# Side-chain changes at the interface of a minibinder and a phospholipase D-like domain

The surface that the binder covers is a largely hydrophobic face of β-strands, bordered by loops and by a helical stretch near the target's N-terminus. It belongs to a phospholipase D-like domain-containing protein from Lactobacillaceae. The binder, a 73-residue minibinder, lays two helices across it. All structures and binding outcomes described here are computed predictions, not measurements.

Target sequence: MNNEEIKQNLLLAATVGFVDDSKAGATSELLPQLVSNQPNDTMWEHIRYELQTCRSFYFALAFITEDALTPLKVILADLAVKGISGKILTSNYLAFNQPKVFEELLKIPNITVKIVTQEGFHAKGYLFEHDNYYSMIIGSSNLTRAALLRNVEWNLHFSALKEG

Starting binder sequence: GDAEEIIKLLQGFLEALRELKEAVKRFNGGDDDDEEDKRIFKAFDKAEDGLEKLIKKNAALAAEIDADDADKQ

Structure prediction before any mutation:
């Protein structure tokens, strides 16, 4: 099965599973999207849009590199001016995260950072809170420049209404 | 890529969703008396149910396709 068929099956099922049929209120902005770093539709663009429009966020990310964190810090500084904060859970798994990344994370004033010391933490998830809905991005992309911009990755970006 | 590959992908999404849910619990301290916490975890439960239904639907479809192929040759 090719990428387009996979995308259509995922979008159909996410629409059925997440949209409340009795409410019939899902808009095109709330429909699920498959994100695979196509030109003009990168994982970074999806994360950036959500950060710029959210009220708060949670990231669960086992692997963070400095080249992804640097542009993220620019956006987080803007969020700090707006009084918007977030939470990042990451790992001390030494093969993935350099000590400097932890030092940089701890200096960001509008985030709370927790570090998991358990083996087997491989999370790659993003939760964004909005006024009337939550958005989530889940799948295969760690917070690295390659995973956000170039690698063939499979992530699902979807929303859920708070009433539901 | 066949039905098995789609099911594998969906199972991976379900696992990722559950890991995100647990990470959110870690920040919220496990106290779920707060109304905002209840709404967040209701959203996770609904998303999990959607992915589970999709996995079941694709497994049923794959079984129908296999039965049809066996009948033809």
């Amino acid at each position: 099965m090719n990428n387009e068929e996979i995308k259509q099956n995922l979008l159909l099922a996410a629409t059925v599973g997440f949209v409340d049929d009795s409410k019939a209120g899902a808009t095109s902005e709330l429909l699920p999207q498959l994100v695979s770093n196509q030109p003009n539709d990168t994982m970074w663009e999806h994360i950036r849009y959500e950060l710029q429009t959210c009220r708060s966020f949670y990231f669960a990310l086992a692997f963070i590199t400095e080249d992804a964190l640097t542009p993220l810090k620019v956006i987080l500084a803007d969020l700090a001016v707006k009084g918007i904060s977030g939470k990042i859970l990451t790992s001390n798994y030494l093969a993935f995260n350099q000590p400097k990344v932890f030092e940089e994370l701890l200096k960001i004033p509008n985030i709370t950072v927790k570090i998991v010391t358990q083996e087997g933490f491989h999370a790659k998830g993003y939760l964004f809170e909005h006024d009337n809905y939550y958005s989530m991005i889940i799948g295969s992309s760690n917070l690295t420049r390659a995973a956000l911009l170039r690698n063939v990755e499979w992530n699902l970006h979807f929303s859920a209404l708070k009433e539901g | 890529g066949d039905a098995e590959e789609i099911i594998k992908l969906l199972q991976g999404f379900l696992e990722a969703l559950r890991e995100l849910k647990e990470a959110v619990k870690r920040f919220n301290g496990g106290d779920d008396d707060d109304e905002e916490d209840k709404r967040i975890f209701k959203a996770f439960d609904k998303a999990e149910d959607g992915l589970e239904k999709l996995i079941k639907k694709n497994a049923a479809l794959a079984a129908e396709i296999d039965a049809d192929d066996a009948d033809k040759q």

Each trial mutates the current lead, initially the starting binder, and is compared with it. Mutated residues always belong to the binder.

## Helix 1 and the strand face

In trial 1, the variant combining Phe13 to Tyr, Leu20 to Arg and Arg26 to Asp is predicted to lose a great deal of affinity. In the current lead, Phe13 sits among target Leu34, Ile138, Trp154 and Leu156, Leu20 meets target Gly125 and Leu127, and Arg26 lies against target Leu89 and Val116. The variant cannot be placed reliably, so its contacts are unknown. Polar or charged groups may suit these nonpolar sites poorly, but no single mutation can be blamed.

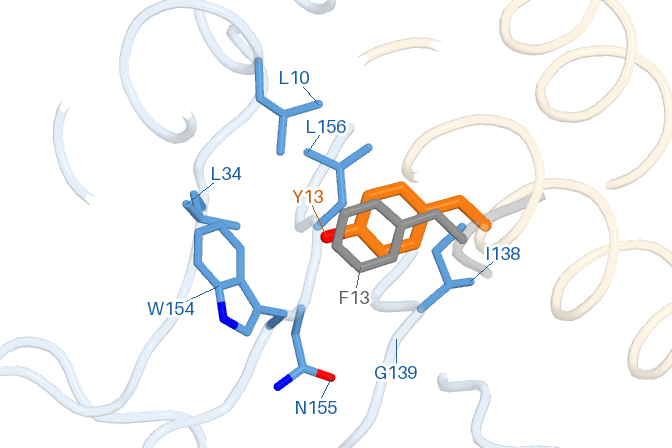
Phe13 to Tyr near target Leu34, Ile138, Trp154 and Leu156, with the old side chain gray, the new one orange and target residues blue. Here and below, any dashes link polar atoms that lie close in one sampled model; some don't hold up in repeat predictions, and the text doesn't count them.

Once Phe27 to His is introduced in trial 2, binding is expected to stay about level, and the current lead is kept. Phenylalanine touches target Tyr58, Lys87, Ile88, Leu89, Thr112 and Lys114. With histidine the binder shifts, and the smaller ring meets target Leu89, Val116, Gln118 and Phe121. New contacts elsewhere, such as binder Leu17 with target Met136, may offset those lost.

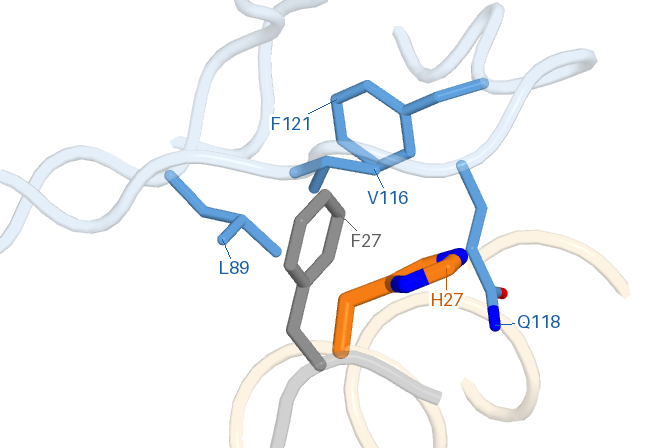
Phe27 to His near target Leu89, Val116, Gln118 and Phe121, with the old binder laid onto the new pose.

When Val24 to Pro is applied in trial 3, predicted binding weakens sharply. Valine rests against target Tyr58, whereas the proline variant has no dependable modelled position. Proline lacks the backbone amide hydrogen used in helical hydrogen bonding, so distortion of helix 1 is a likely cause.

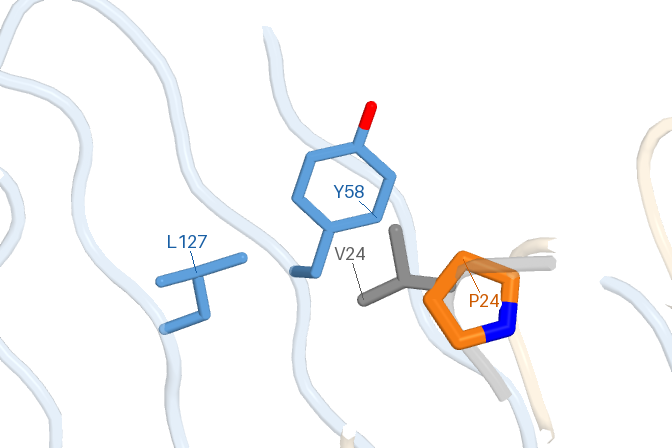
Val24 to Pro near target Tyr58 and Leu127, with the variant laid onto the earlier design's pose.

Trial 4 examines Val24 to Leu, and the prediction is greatly reduced binding. Leucine still touches target Tyr58, but binder Asn28 loses its hydrogen bond to that tyrosine, and the backbone hydrogen bond to target Lys114 passes from binder Arg26 to Phe27. The longer side chain may crowd this site, although these modest changes do not fully explain so large a loss.

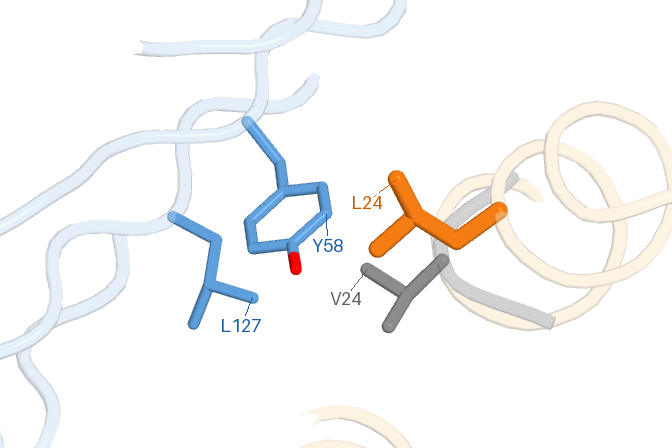
Val24 to Leu beside target Tyr58 and Leu127.

The trial 5 mutant, carrying Leu17 to Val, Leu20 to Met and Arg39 to Lys, looks like a step backward in predicted affinity. Val17 keeps the contact with target Ile138. Met20 stays on target Gly125 but trades Leu127 for Tyr58 and Ala60, and Lys39 only grazes target Tyr134, against which arginine rests. Their effects cannot be separated, and the starting binder remains the current lead.

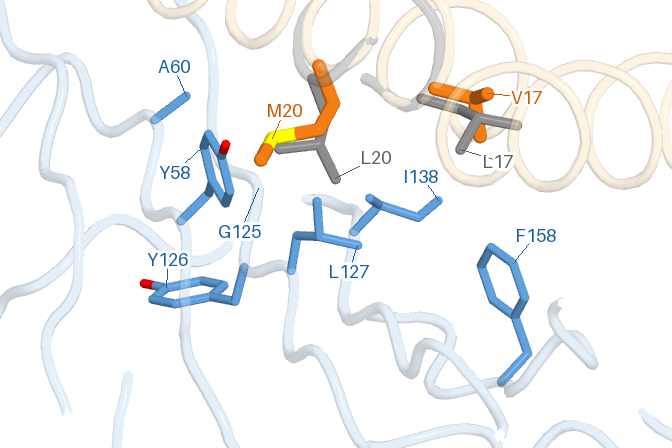
Leu20 to Met and Leu17 to Val near target Tyr58, Ala60, Gly125, Leu127 and Ile138.

## Helix 2 and the borders of the site

With Gly50 to Phe in trial 6, the modelled binder appears to hold the target more tightly, and this variant becomes the current lead. Glycine scarcely reaches target Gly17 and Phe18, while the new ring lies against target Phe18, Leu30 and Pro32. Covering this nonpolar patch, perhaps helped by removing a flexible glycine from the helix, seems to outweigh the lost hydrogen bond between binder Glu36 and target Tyr134.

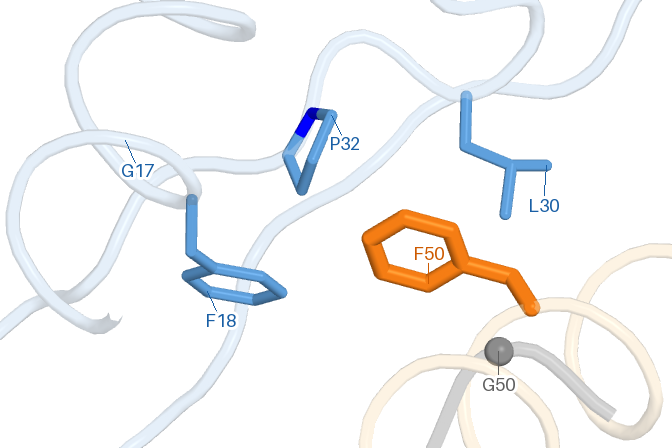
Gly50 to Phe with target Gly17, Phe18, Leu30 and Pro32.

In trial 7, the variant with Arg39 to Gln, Leu54 to Ala and Leu61 to Lys is predicted to gain affinity, and all three mutations join Phe50 in the current lead. Arg39 lies against target Tyr134 and Lys162, whereas Gln39 hydrogen bonds to the backbone of target Glu163. Position 54 exchanges target Phe18 for Ala14, and position 61 has no stable contact in either form. Binder Glu5 and Ile6 pick up target Met1, while a few contacts lapse, including binder Phe50 with target Pro32. A smaller residue at 54 may let the binder settle against the target helix, but no mutation is tested separately.

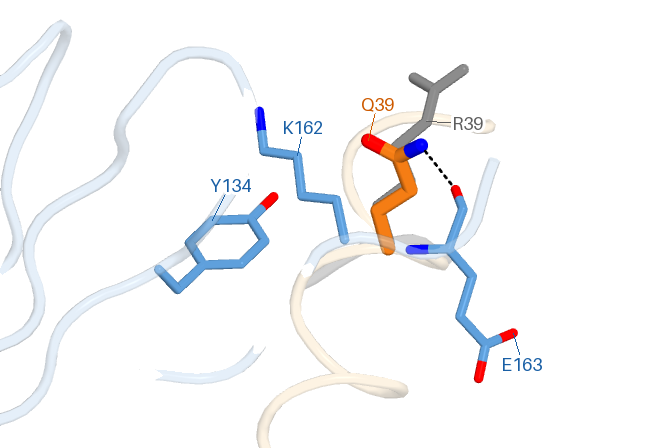
Arg39 to Gln with target Tyr134, Lys162 and Glu163.

## The middle and ends of helix 1

Once Leu20 to Ala is introduced in trial 8, binding is expected to fall far below that of the current lead. Leucine covers target Gly125, which alanine hardly reaches, and binder Ala23 also loses target Leu89. Glycine leaves a hollow in a strand surface, and a methyl group is probably too small to fill it.

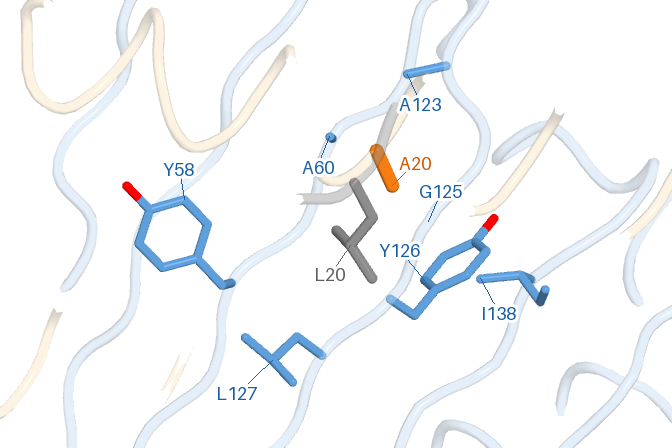
Leu20 to Ala near target Tyr58, Ala60, Gly125 and Leu127.

When Ala16 to Ser is applied in trial 9, predicted binding persists essentially unchanged, so alanine stays. Alanine only brushes target Ile138 and Gly139, while serine hydrogen bonds to the backbone of target Lys124 and Gly139. These bonds may simply repay the cost of taking the hydroxyl out of water.

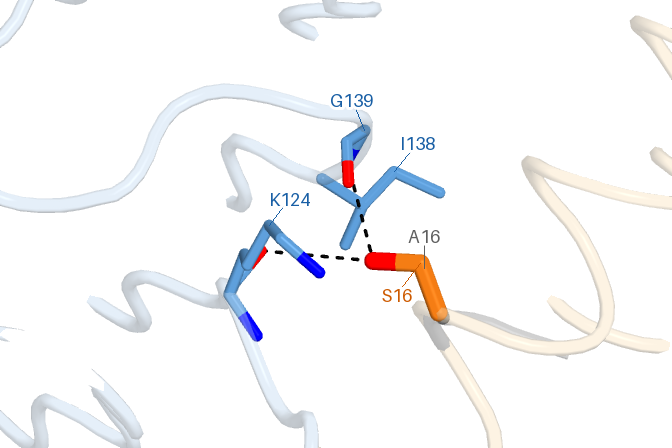
Ala16 to Ser with target Lys124, Ile138 and Gly139.

For Leu20 to Phe in trial 10, the prediction is little effect on binding, and leucine is retained. The ring extends beyond target Gly125 to Ala60, Tyr126 and Leu127, but binder Ala23 loses target Leu89. The hollow apparently accepts a side chain larger than leucine without rewarding it.

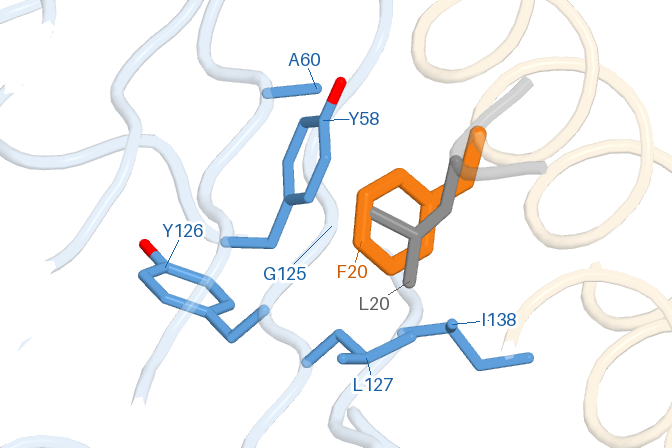
Leu20 to Phe with target Ala60, Gly125, Tyr126 and Leu127.

The trial 11 mutant, with Glu5 to Lys, Ile6 to Met and Phe27 to Met, looks about even in computed affinity and is not adopted. Positions 5 and 6 both give up target Met1, although Met6 keeps target Asn9 and Leu10 and adds Ala13. Met27 preserves the contacts with target Tyr58, Lys87, Ile88 and Leu89 and forms a backbone hydrogen bond to target Lys114. A flexible nonpolar chain seems able to stand in for the ring, at least in this combination.

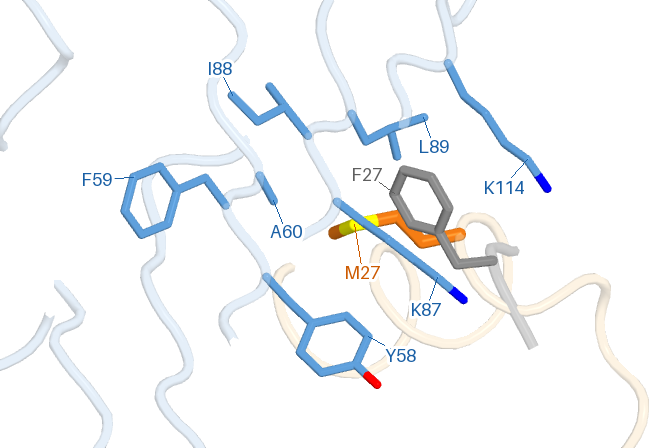
Phe27 to Met among target Tyr58, Lys87, Ile88, Leu89 and Lys114.

With Ala3 to Val in trial 12, the binder is predicted to bind about as tightly as before, and the current lead stands. Neither residue makes lasting contact with the target, which probably explains the indifference.

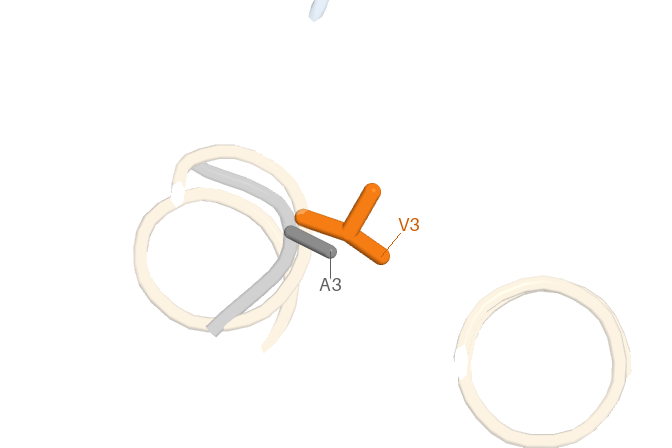
Ala3 to Val, with no target residue near enough to be drawn.

## The strands around target Leu127

In trial 13, the Ile40 to Trp variant is predicted to lose affinity. Isoleucine touches target Tyr58 and Tyr134, and tryptophan adds target Leu127, Phe128 and Glu129. However, binder Gln39 loses its hydrogen bond to target Glu163, and binder Ala23 leaves target Leu89. The bulky indole may win its contacts by displacing other parts of the binder.

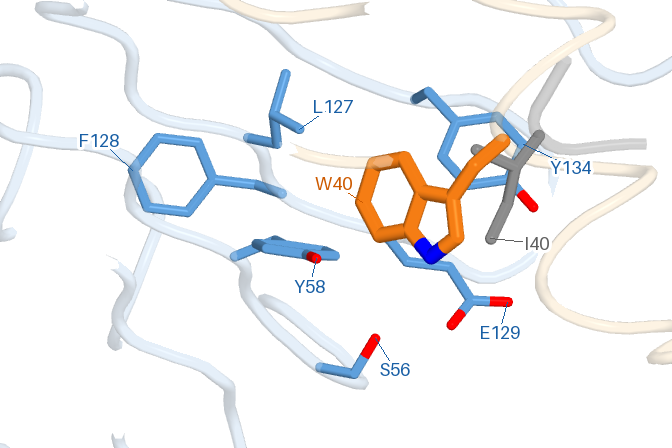
Ile40 to Trp with target Tyr58, Leu127, Phe128, Glu129 and Tyr134.

Once Leu20 to Phe, Lys53 to Arg and Ala60 to Lys are combined in trial 14, binding is expected to stay level, and none is carried forward. Phe20 again spreads from target Gly125 onto Ala60, Tyr126 and Leu127. Arg53 adds a hydrogen bond to the backbone of target Gly17, while binder position 60 remains without a steady partner. Lost hydrogen bonds from binder Arg26 and Gln39 may cancel these gains.

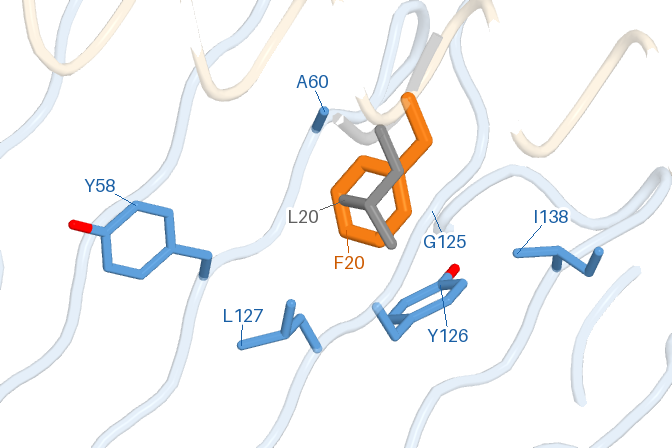
Leu20 to Phe near target Tyr58, Ala60, Gly125, Tyr126 and Leu127.

## The target's N-terminal helix and the adjoining strands

When Ile6 to Ala, Leu10 to Met and Phe13 to Tyr are applied in trial 15, binding is predicted to weaken. Binder Ile6 and Leu10 together cover target Met1, Asn9, Leu10, Ala13 and Ala14, a surface their replacements only skim. Tyr13 gains target Ile138 and a hydrogen bond to the backbone of target Trp154, but loses target Leu10 and Leu34. Poorer packing against the target helix is a plausible cause, and all three mutations could contribute.

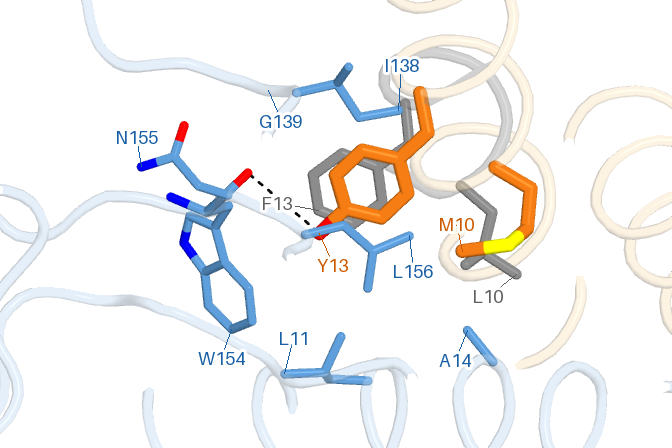
Phe13 to Tyr and Leu10 to Met near target Ala14, Ile138, Trp154 and Leu156.

Trial 16 examines Asp2 to Lys, Ile6 to Val and Ala47 to Pro, and the prediction is reduced binding. Position 2 leaves target Met1, and Val6 holds none of isoleucine's contacts. Pro47 keeps target Phe158 but loses Met136, and binder Leu10 parts from target Ala13 and Ala14. Looser packing at the start of helix 1, strain from proline in helix 2, or both may be responsible.

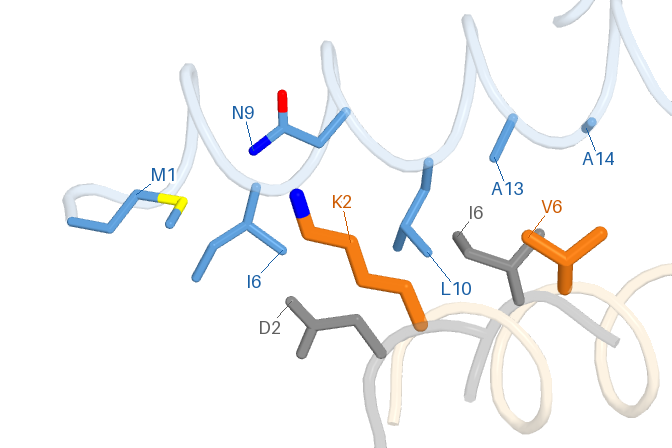
Ile6 to Val and Asp2 to Lys near target Met1, Asn9, Leu10 and Ala13.

The Lys53 to Arg mutant of trial 17 looks equivalent to the current lead in predicted affinity, so lysine stays. Both side chains lie against target Gly17, and arginine also hydrogen bonds to its backbone. Such a bond probably competes with water and adds little, consistent with trial 14.

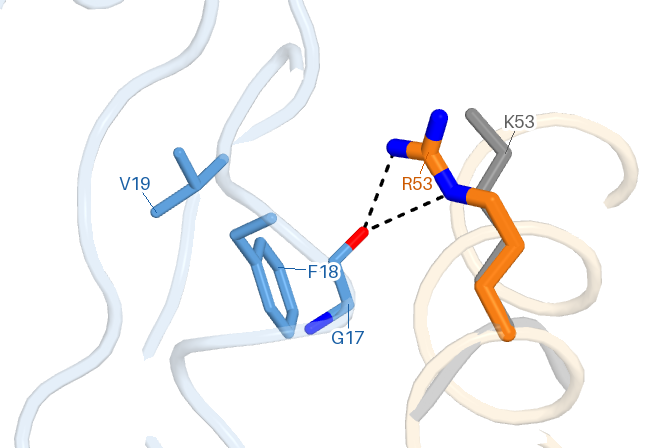
Lys53 to Arg with target Gly17, Phe18 and Val19.

With Leu17 to Phe, Gln39 to Lys and Phe44 to Ile in trial 18, the modelled binder appears to bind less tightly. Phe17 reaches past target Ile138 to Met136 and Leu156, while Ile44 keeps target Leu127 but loses Met136. Lys39 rests on target Tyr134 in place of glutamine's hydrogen bond to target Glu163. The new ring may fail to repay these losses, or may itself fit poorly.

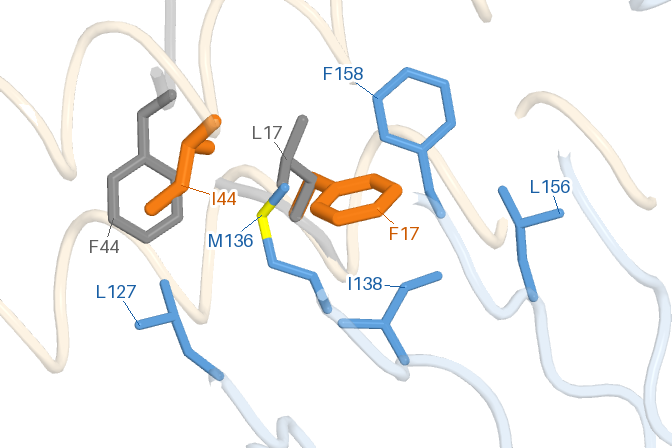
Leu17 to Phe and Phe44 to Ile with target Leu127, Met136, Ile138, Leu156 and Phe158.

In trial 19, the variant with Glu5 to Tyr, Leu51 to Met and Asn58 to Ile is predicted to suffer a large loss of affinity. Position 5 moves from target Met1 to target Ile6, and Met51 reaches target Phe18, whereas leucine only grazes target Ile138 and Leu156. Ile58 still touches target Ala13 but cannot make asparagine's hydrogen bond to its backbone. Binder Leu10 also loses target Ala13 and Ala14, and binder Ala47 loses target Met136. Together the mutations may unseat the binder from the target helix.

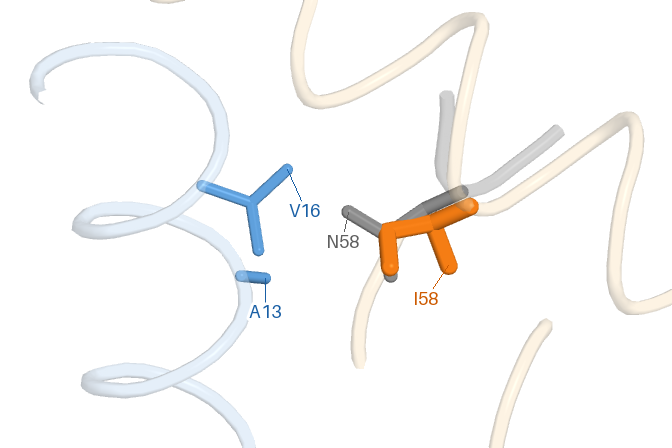
Asn58 to Ile with target Ala13 and Val16.

## The interface as a whole

The best design is the trial 7 variant, which carries Arg39 to Gln, Gly50 to Phe, Leu54 to Ala and Leu61 to Lys, all in helix 2. Its predicted binding is far better than that of the starting binder, and its interface is modelled with confidence.

Final binder sequence: GDAEEIIKLLQGFLEALRELKEAVKRFNGGDDDDEEDKQIFKAFDKAEDFLEKAIKKNAAKAAEIDADDADKQ

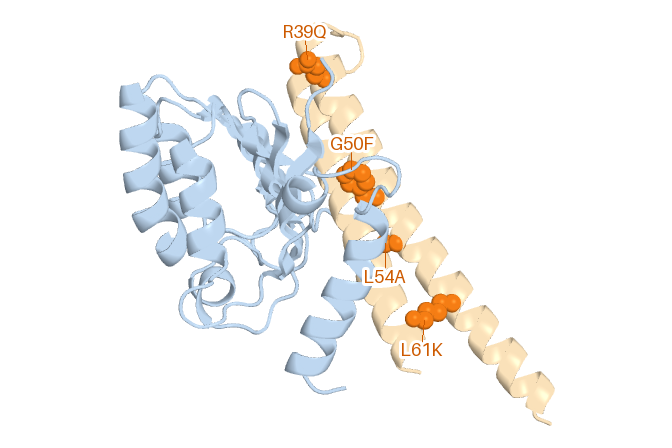
The whole final complex, with the target pale blue, the binder pale orange and side chains that differ from the start as orange spheres.

The predictions favor a well-fitted hydrophobic face over the target's strands. Binder Phe13 sits by target Trp154 and Leu156, binder Leu17 on target Ile138, and binder Phe44 on target Leu127 and Met136, although these positions are varied only in combinations. Binder position 20 needs nonpolar bulk over target Gly125, with leucine and phenylalanine about equal. Valine is the preferred residue among those tried at binder position 24, and isoleucine outperforms tryptophan at 40. Binder position 27 is more tolerant, accepting histidine or, alongside other mutations, methionine.

At the borders, the clearest single predicted gain is an aromatic ring at binder position 50 against target Phe18. Binder Gln39, Ala54 and Lys61 are favored as a set. The predictions also support keeping binder Ile6, Leu10 and the hydrogen-bonding Asn58 against the target's N-terminal helix. They argue against proline within the helices, alanine at position 20 and extra bulk beside target Tyr58, and they give no reward for simply adding hydrogen bonds at binder positions 16 or 53.